The chemical problem at this site was how to fit a helical minibinder against a surface made largely of loops, where exposed backbone and charges of both signs lay beside small hydrophobic patches. The target was the phenylalanine--tRNA ligase beta subunit from Gemmatimonadota, possibly just one domain of it. Nothing here was measured; every structure and outcome is a prediction.

Target sequence: MNVSQLVLRHRIPTLPDDAEQIAAHLTEAGYEGVRIVPLAELLKPIVVARVEEVTQHPNADRLRICVVNDGGEQPLQIVTGAPNVRAGAYYPVVRTGVTLPNGTKIKRGKLRGEESQGMLGSADELELGTDHAGLMELQGEPAPGTPIVEVIPTPGVVFVMDGKDTLDDVIRKLGGEVPDPPAAAE

Starting binder: SIYERNKALAEIDEIKDLVDEGKIEEAHEKLIELAYEYAIDLRDDPYGREAYEEQKEKIEKNR

A model of the two together, with the target as the first chain:
Amino acid sequence: MNVSQLVLRHRIPTLPDDAEQIAAHLTEAGYEGVRIVPLAELLKPIVVARVEEVTQHPNADRLRICVVNDGGEQPLQIVTGAPNVRAGAYYPVVRTGVTLPNGTKIKRGKLRGEESQGMLGSADELELGTDHAGLMELQGEPAPGTPIVEVIPTPGVVFVMDGKDTLDDVIRKLGGEVPDPPAAAE
Amino acid sequence: SIYERNKALAEIDEIKDLVDEGKIEEAHEKLIELAYEYAIDLRDDPYGREAYEEQKEKIEKNR
């Protein structure tokens, strides 16, 4: 299981800034096999893409179909629910088969009948921020296919450890607050 | 995550289809299932939550 330094410090502001001290807190909480992995290493397979076209998904109100130039010979089709996606803009692209820093593997699939060959990334998915609203727009028109670690700062670490706890479970064990989900409130 | 948002939005549009067809009780059952499956994503994603709440409001007005 993977948990980022940035997310832990955001959710538990009383944690120390130092990665080794956070790893010690995880070990004290009962997690085994705690390793510190640089975020930059986990982001290496993530590249710059330019969105060439955006069209409305014919069968989904809040999904868009994007023609995505990832620097390859063939463009990708990517379906996204990101409200800020626009043609001519540059975003991180996570190709199918690539694993996010949290351990999620991106798979090829269909969304309401339209194929999606990857994912356009947000700051929170890349462990570079806590923004959930939209895609992480890259500045300076970097060449598609360029690794994002060469374009933007990728500070911090991810803690890799044994087990199957959720992020919320980790937050609770470290003494942090976990809000109720909407389904629990209903 | 936007990855989970994309999936939730696709399922919300299936619920919208049921509402548009007048199948309000079936839409309600699916809305409850969706809320349970994506509870954390709906907590942490205002955009996905807005789409969810839009269908919830329509269902409640028609029950």

Each design was made from, and compared with, the best binder so far, which I'll call the template.

The first swap was N6K, in helix 1, where the asparagine had rested against target T80 and hydrogen-bonded to the backbone of G81. This design was predicted to bind far worse. It could not be placed reliably on the target, perhaps because a long, charged side chain did not fit so close to the target's backbone.

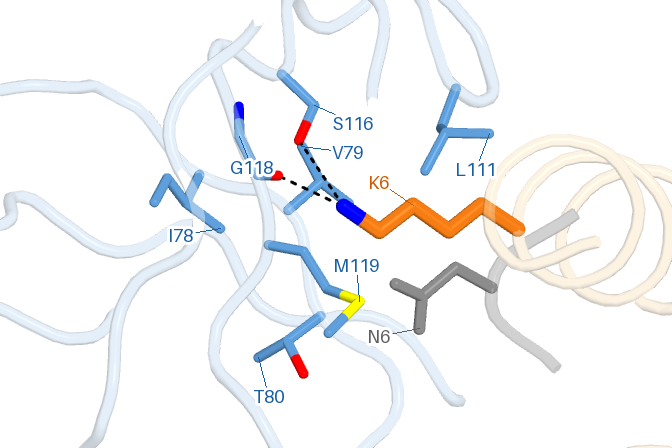
N6K is shown near target V79, T80 and L111, with the old side chain gray, the new one orange and target residues blue. Only one of the repeated predictions is pictured each time, with dashes for its possible hydrogen bonds; some don't hold up in repeat predictions, and the text doesn't count them.

Further along helix 1, K16M replaced a lysine that formed a salt bridge with target D61. Predicted binding was much worse, again without a trustworthy pose. Methionine has similar reach but no charge, which suggests that the ion pair mattered.

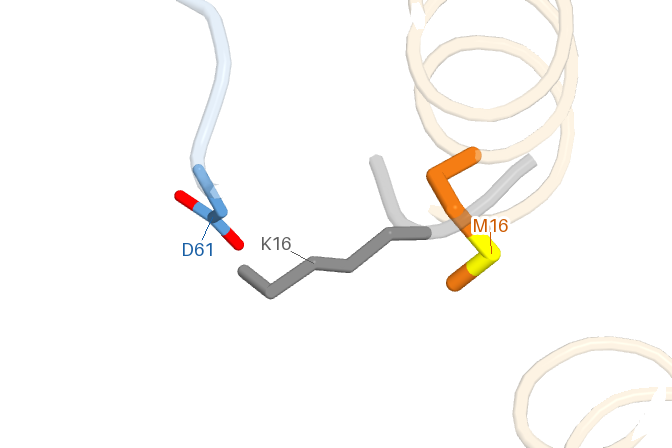
K16M is shown beside target D61.

D44G changed a residue at the end of helix 2 that only grazed target H132. The design was predicted to bind worse. Glycine grazed H132 too, while elsewhere binder I2 lost target S122 and binder R43 lost target P181. A more flexible helix end may have been responsible.

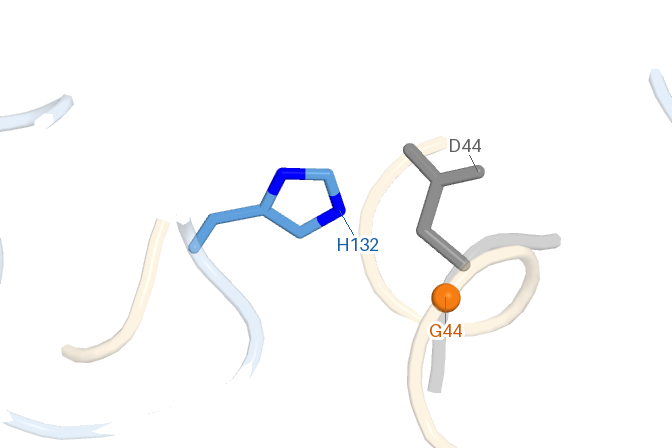
D44G is shown near target H132, with the old binder laid onto the new pose.

Also in helix 2, I40E replaced an isoleucine in marginal contact with target D168. Predicted binding was about the same, so the template stayed. The glutamate lay against D168, and the added contact may have offset the repulsion between the two acids.

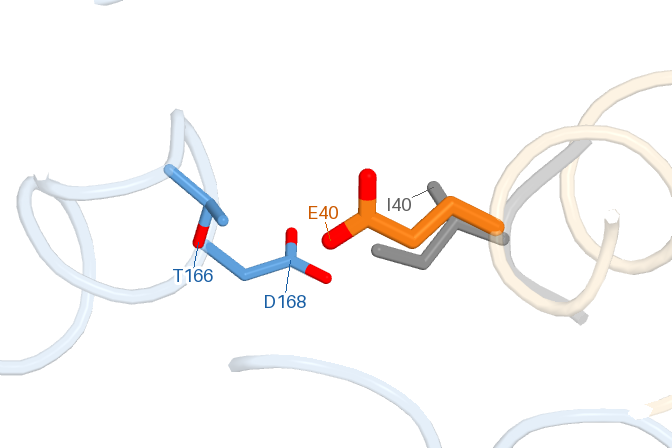
I40E is shown with target T166 and D168.

N6T returned to the asparagine that met target T80 and G81. This design was predicted to bind better and became the template. Threonine kept the T80 contact and the hydrogen bond to the G81 backbone, and also reached target V79. Its compact shape, offering both a hydroxyl and a methyl, probably suited a space that lysine could not use.

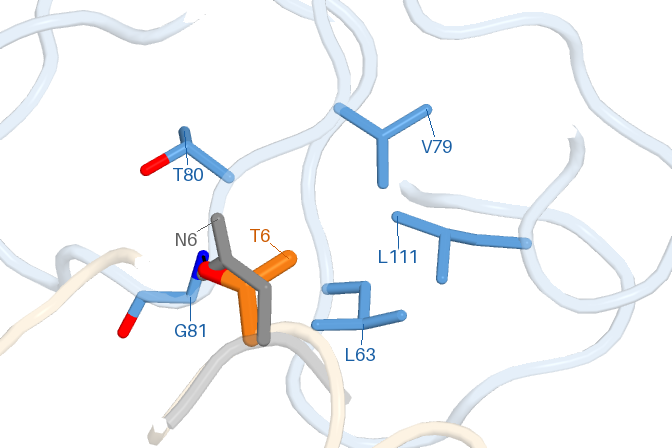
N6T is shown among target V79, T80 and G81.

The next design combined E14R, A51Q and E60D. Binder E14 had leaned on target R112 and A51, in helix 3, on target R62, while E60 had no lasting partner. The combination was predicted to bind far worse. Q51 gained a hydrogen bond to R62, but R14 hardly reached R112. Repulsion between those arginines is plausible, though no swap was tested alone.

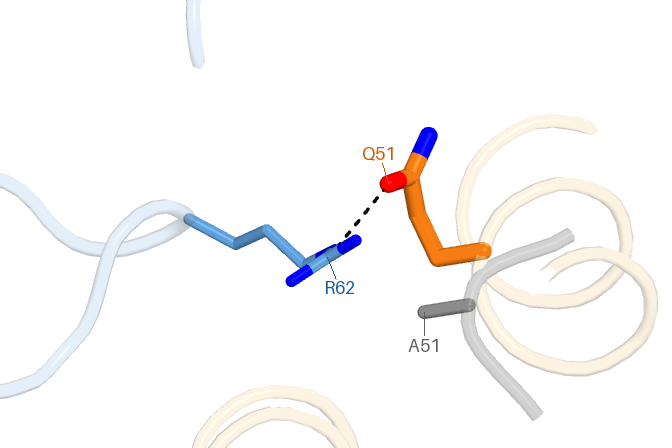
A51Q is shown beside target R62.

D13P came paired with Y47W. Binder D13 had touched target A60 and R112 and hydrogen-bonded to the D61 backbone; Y47, in helix 3, had sat against target P83. Binding was predicted to be far worse, and no dependable pose emerged. Proline within helix 1 is a natural suspect because it interrupts helical hydrogen bonding, but the tryptophan may have contributed.

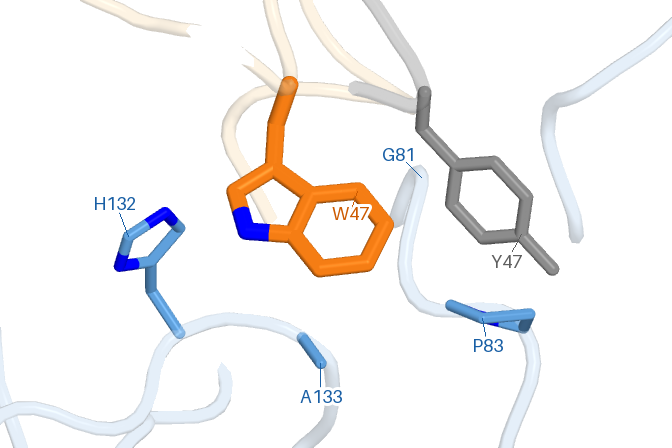
Y47W is shown near target G81, P83 and H132, with the variant laid onto the earlier design's pose.

In the loop after helix 2, D45N neutralized an aspartate that brushed target H132. The prediction was for worse binding. Asparagine found no steady partner, and binder R5 lost its hydrogen bond to the target G81 backbone. The charge may have helped position the loop, although so faint a contact explains little.

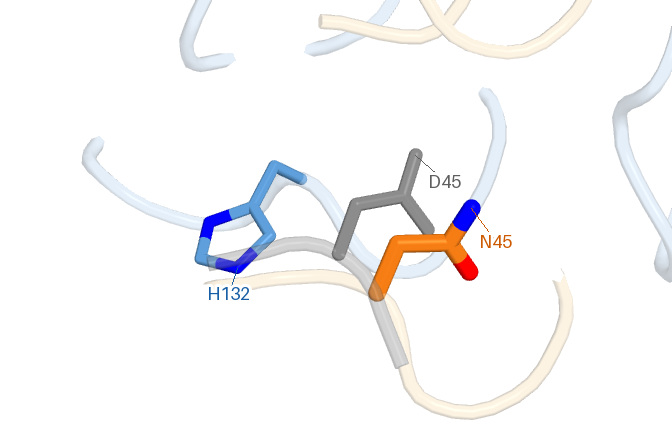
D45N is shown near target H132.

I2A and R49L were tried together. Binder I2 had nestled among target A82, S122, G134 and L135, whereas R49 had no stable contact in this template. The pair was predicted to bind worse. A2 retained a backbone hydrogen bond to target E125 but gave up the packing, and L49 remained unengaged. The vacated space at position 2 seems the likelier cause, though it was not isolated.

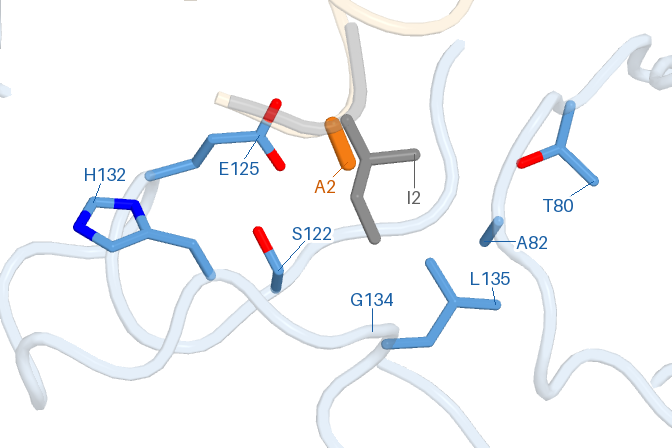
I2A is shown among target A82, S122, E125, G134 and L135.

D44L replaced an aspartate whose backbone, in this template, hydrogen-bonded to target H132. Predicted binding was essentially unchanged, and the swap was not kept. Leucine preserved that bond and added side-chain contact with H132. Taken with D44G, this suggests that the position needed helix support more than charge.

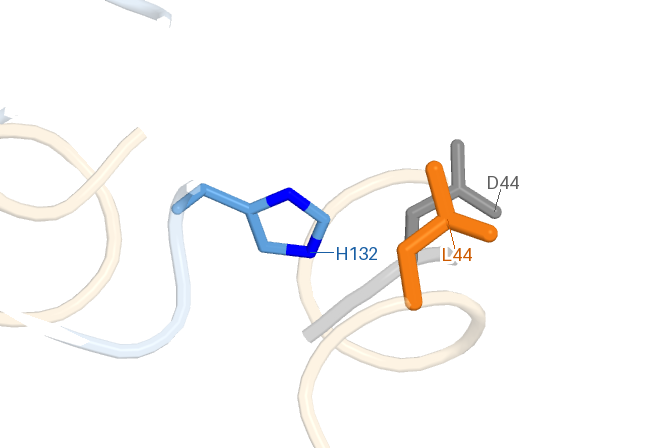
D44L is shown beside target H132.

Then came D13Q, H28Y and G48A. Binder D13 had touched target A60 and R112 and bonded to the D61 backbone, with its charge close to that of D61. H28 in helix 2 and G48 in helix 3 had no persistent target contacts. The design was predicted to bind better, and all three swaps entered the template. Glutamine kept the aspartate's contacts without placing acid beside acid, while Y28 and A48 stayed off the target. Relief of repulsion is a reasonable explanation, but alanine could also have steadied helix 3, so the credit belongs to the set.

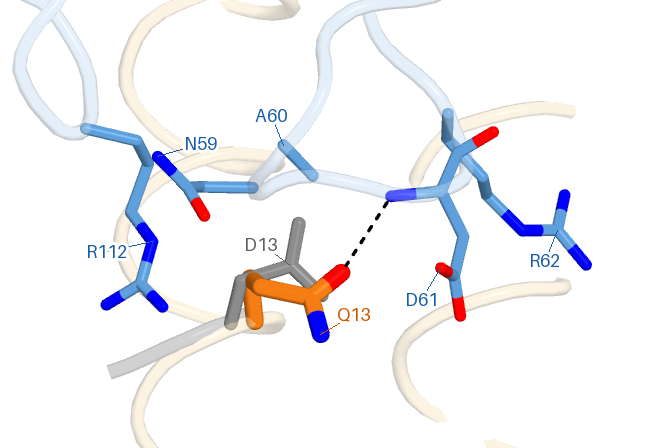
D13Q is shown with target A60, D61 and R112.

Another design brought together A10L, Y47W and Y52H. Binder A10 had touched target R112, Y47 had lain against R62 and P83, and Y52 had skimmed A184. It was predicted to bind much worse. L10 reached target L63 and L111 as well as R112, but W47 lost R62 and H52 had no regular contact. Extra bulk may have shifted the helices. Both designs containing Y47W fared badly, though neither tested it alone.

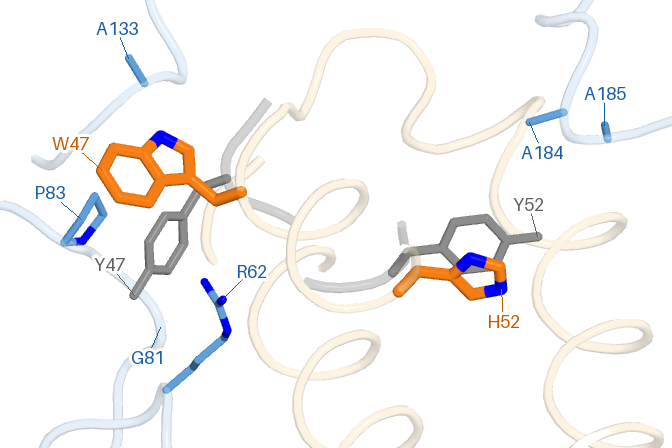
Y47W and Y52H are shown with target R62, P83 and A184.

D44G reappeared alongside E54Y. Binder D44 had made its backbone bond to target H132, and E54, in helix 3, a salt bridge to target R62. Far worse binding was predicted. Neither new residue held a target contact. Since D44G alone had cost less on an earlier template, losing the salt bridge probably added to the damage.

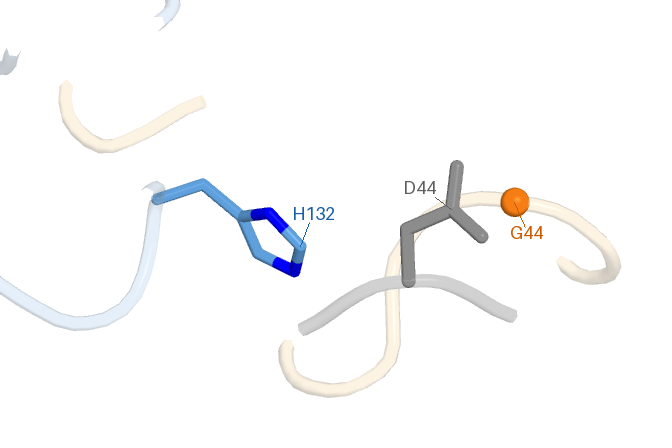
D44G is shown near target H132.

I40V and E57A trimmed two binder residues: I40 had lightly touched target D168, and E57 had no consistent partner. This design was predicted to bind better and became the template. Contacts at both positions stayed as they were, so they do not explain the gain. Nearby, binder L42 picked up target P182 and binder R43 picked up D180, possibly reflecting a small resettling of helix 2.

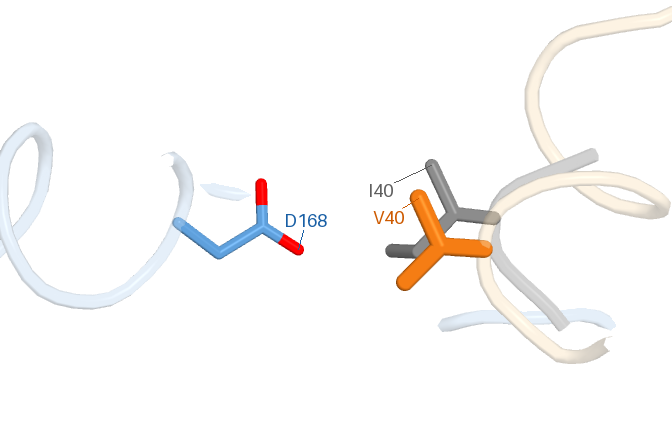
I40V is shown beside target D168.

A10E and Q13Y both altered helix 1. Binder A10 had sat at the edge of target L63, L111 and R112, while Q13 had touched A60 and R112 and bonded to the D61 backbone. The design was predicted to bind far worse. Yet E10 gained a hydrogen bond to the target R112 backbone, and Y13 added bonds to D61 and the R62 backbone. Meanwhile, binder Y3 lost its bond to target K107, T6 lost V79 and L9 lost G81. The larger side chains may have gained local contacts by unseating the start of the helix.

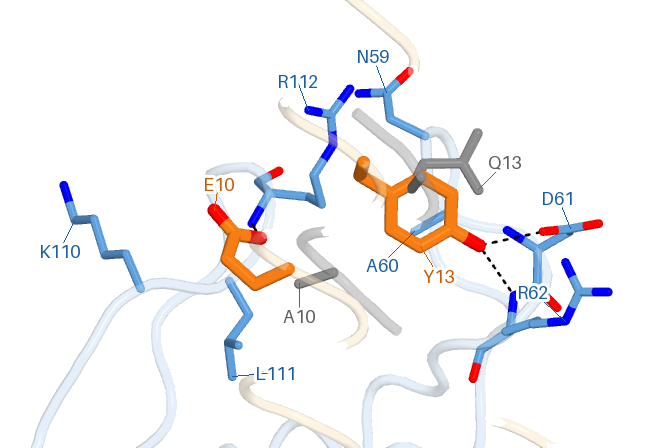
Q13Y and A10E are shown with target A60, D61, R62, L111 and R112.

The best design overall carried N6T, D13Q, H28Y, I40V, G48A and E57A, and was predicted to bind far better than the start, with a confidently modelled interface.

Final binder: SIYERTKALAEIQEIKDLVDEGKIEEAYEKLIELAYEYAVDLRDDPYAREAYEEQKAKIEKNR

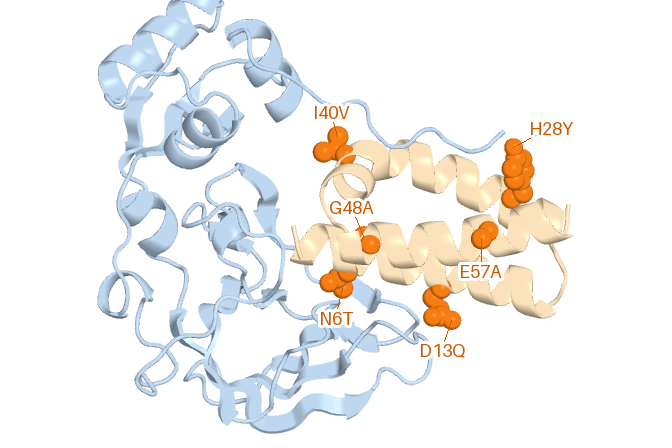
The whole final complex is shown with the target pale blue, the binder pale orange and side chains that differ from the start as orange spheres.

For this target, the predictions favored a closely seated helix 1. That meant a hydrophobic side chain larger than alanine at binder position 2, near target L135; compact threonine at 6, against V79, T80 and G81; and neutral glutamine at 13 with positive lysine at 16, both beside D61. Binder Y3, L9 and D17 also carried this face, although they were never varied.

Beyond helix 1, the favored designs surrounded target R62 with binder Y47, small A51 and acidic E50 and E54, while binder R43 paired with target D168 and lay along the proline-rich tail. The predictions argued against lysine at binder position 6, glycine at 44 and loss of charge at 16 or 45. Less directly, because those swaps came in groups, they disfavored proline in helix 1, arginine at 14, tyrosine at 54 and bulky replacements at 10, 13 or 47, even where these made new contacts.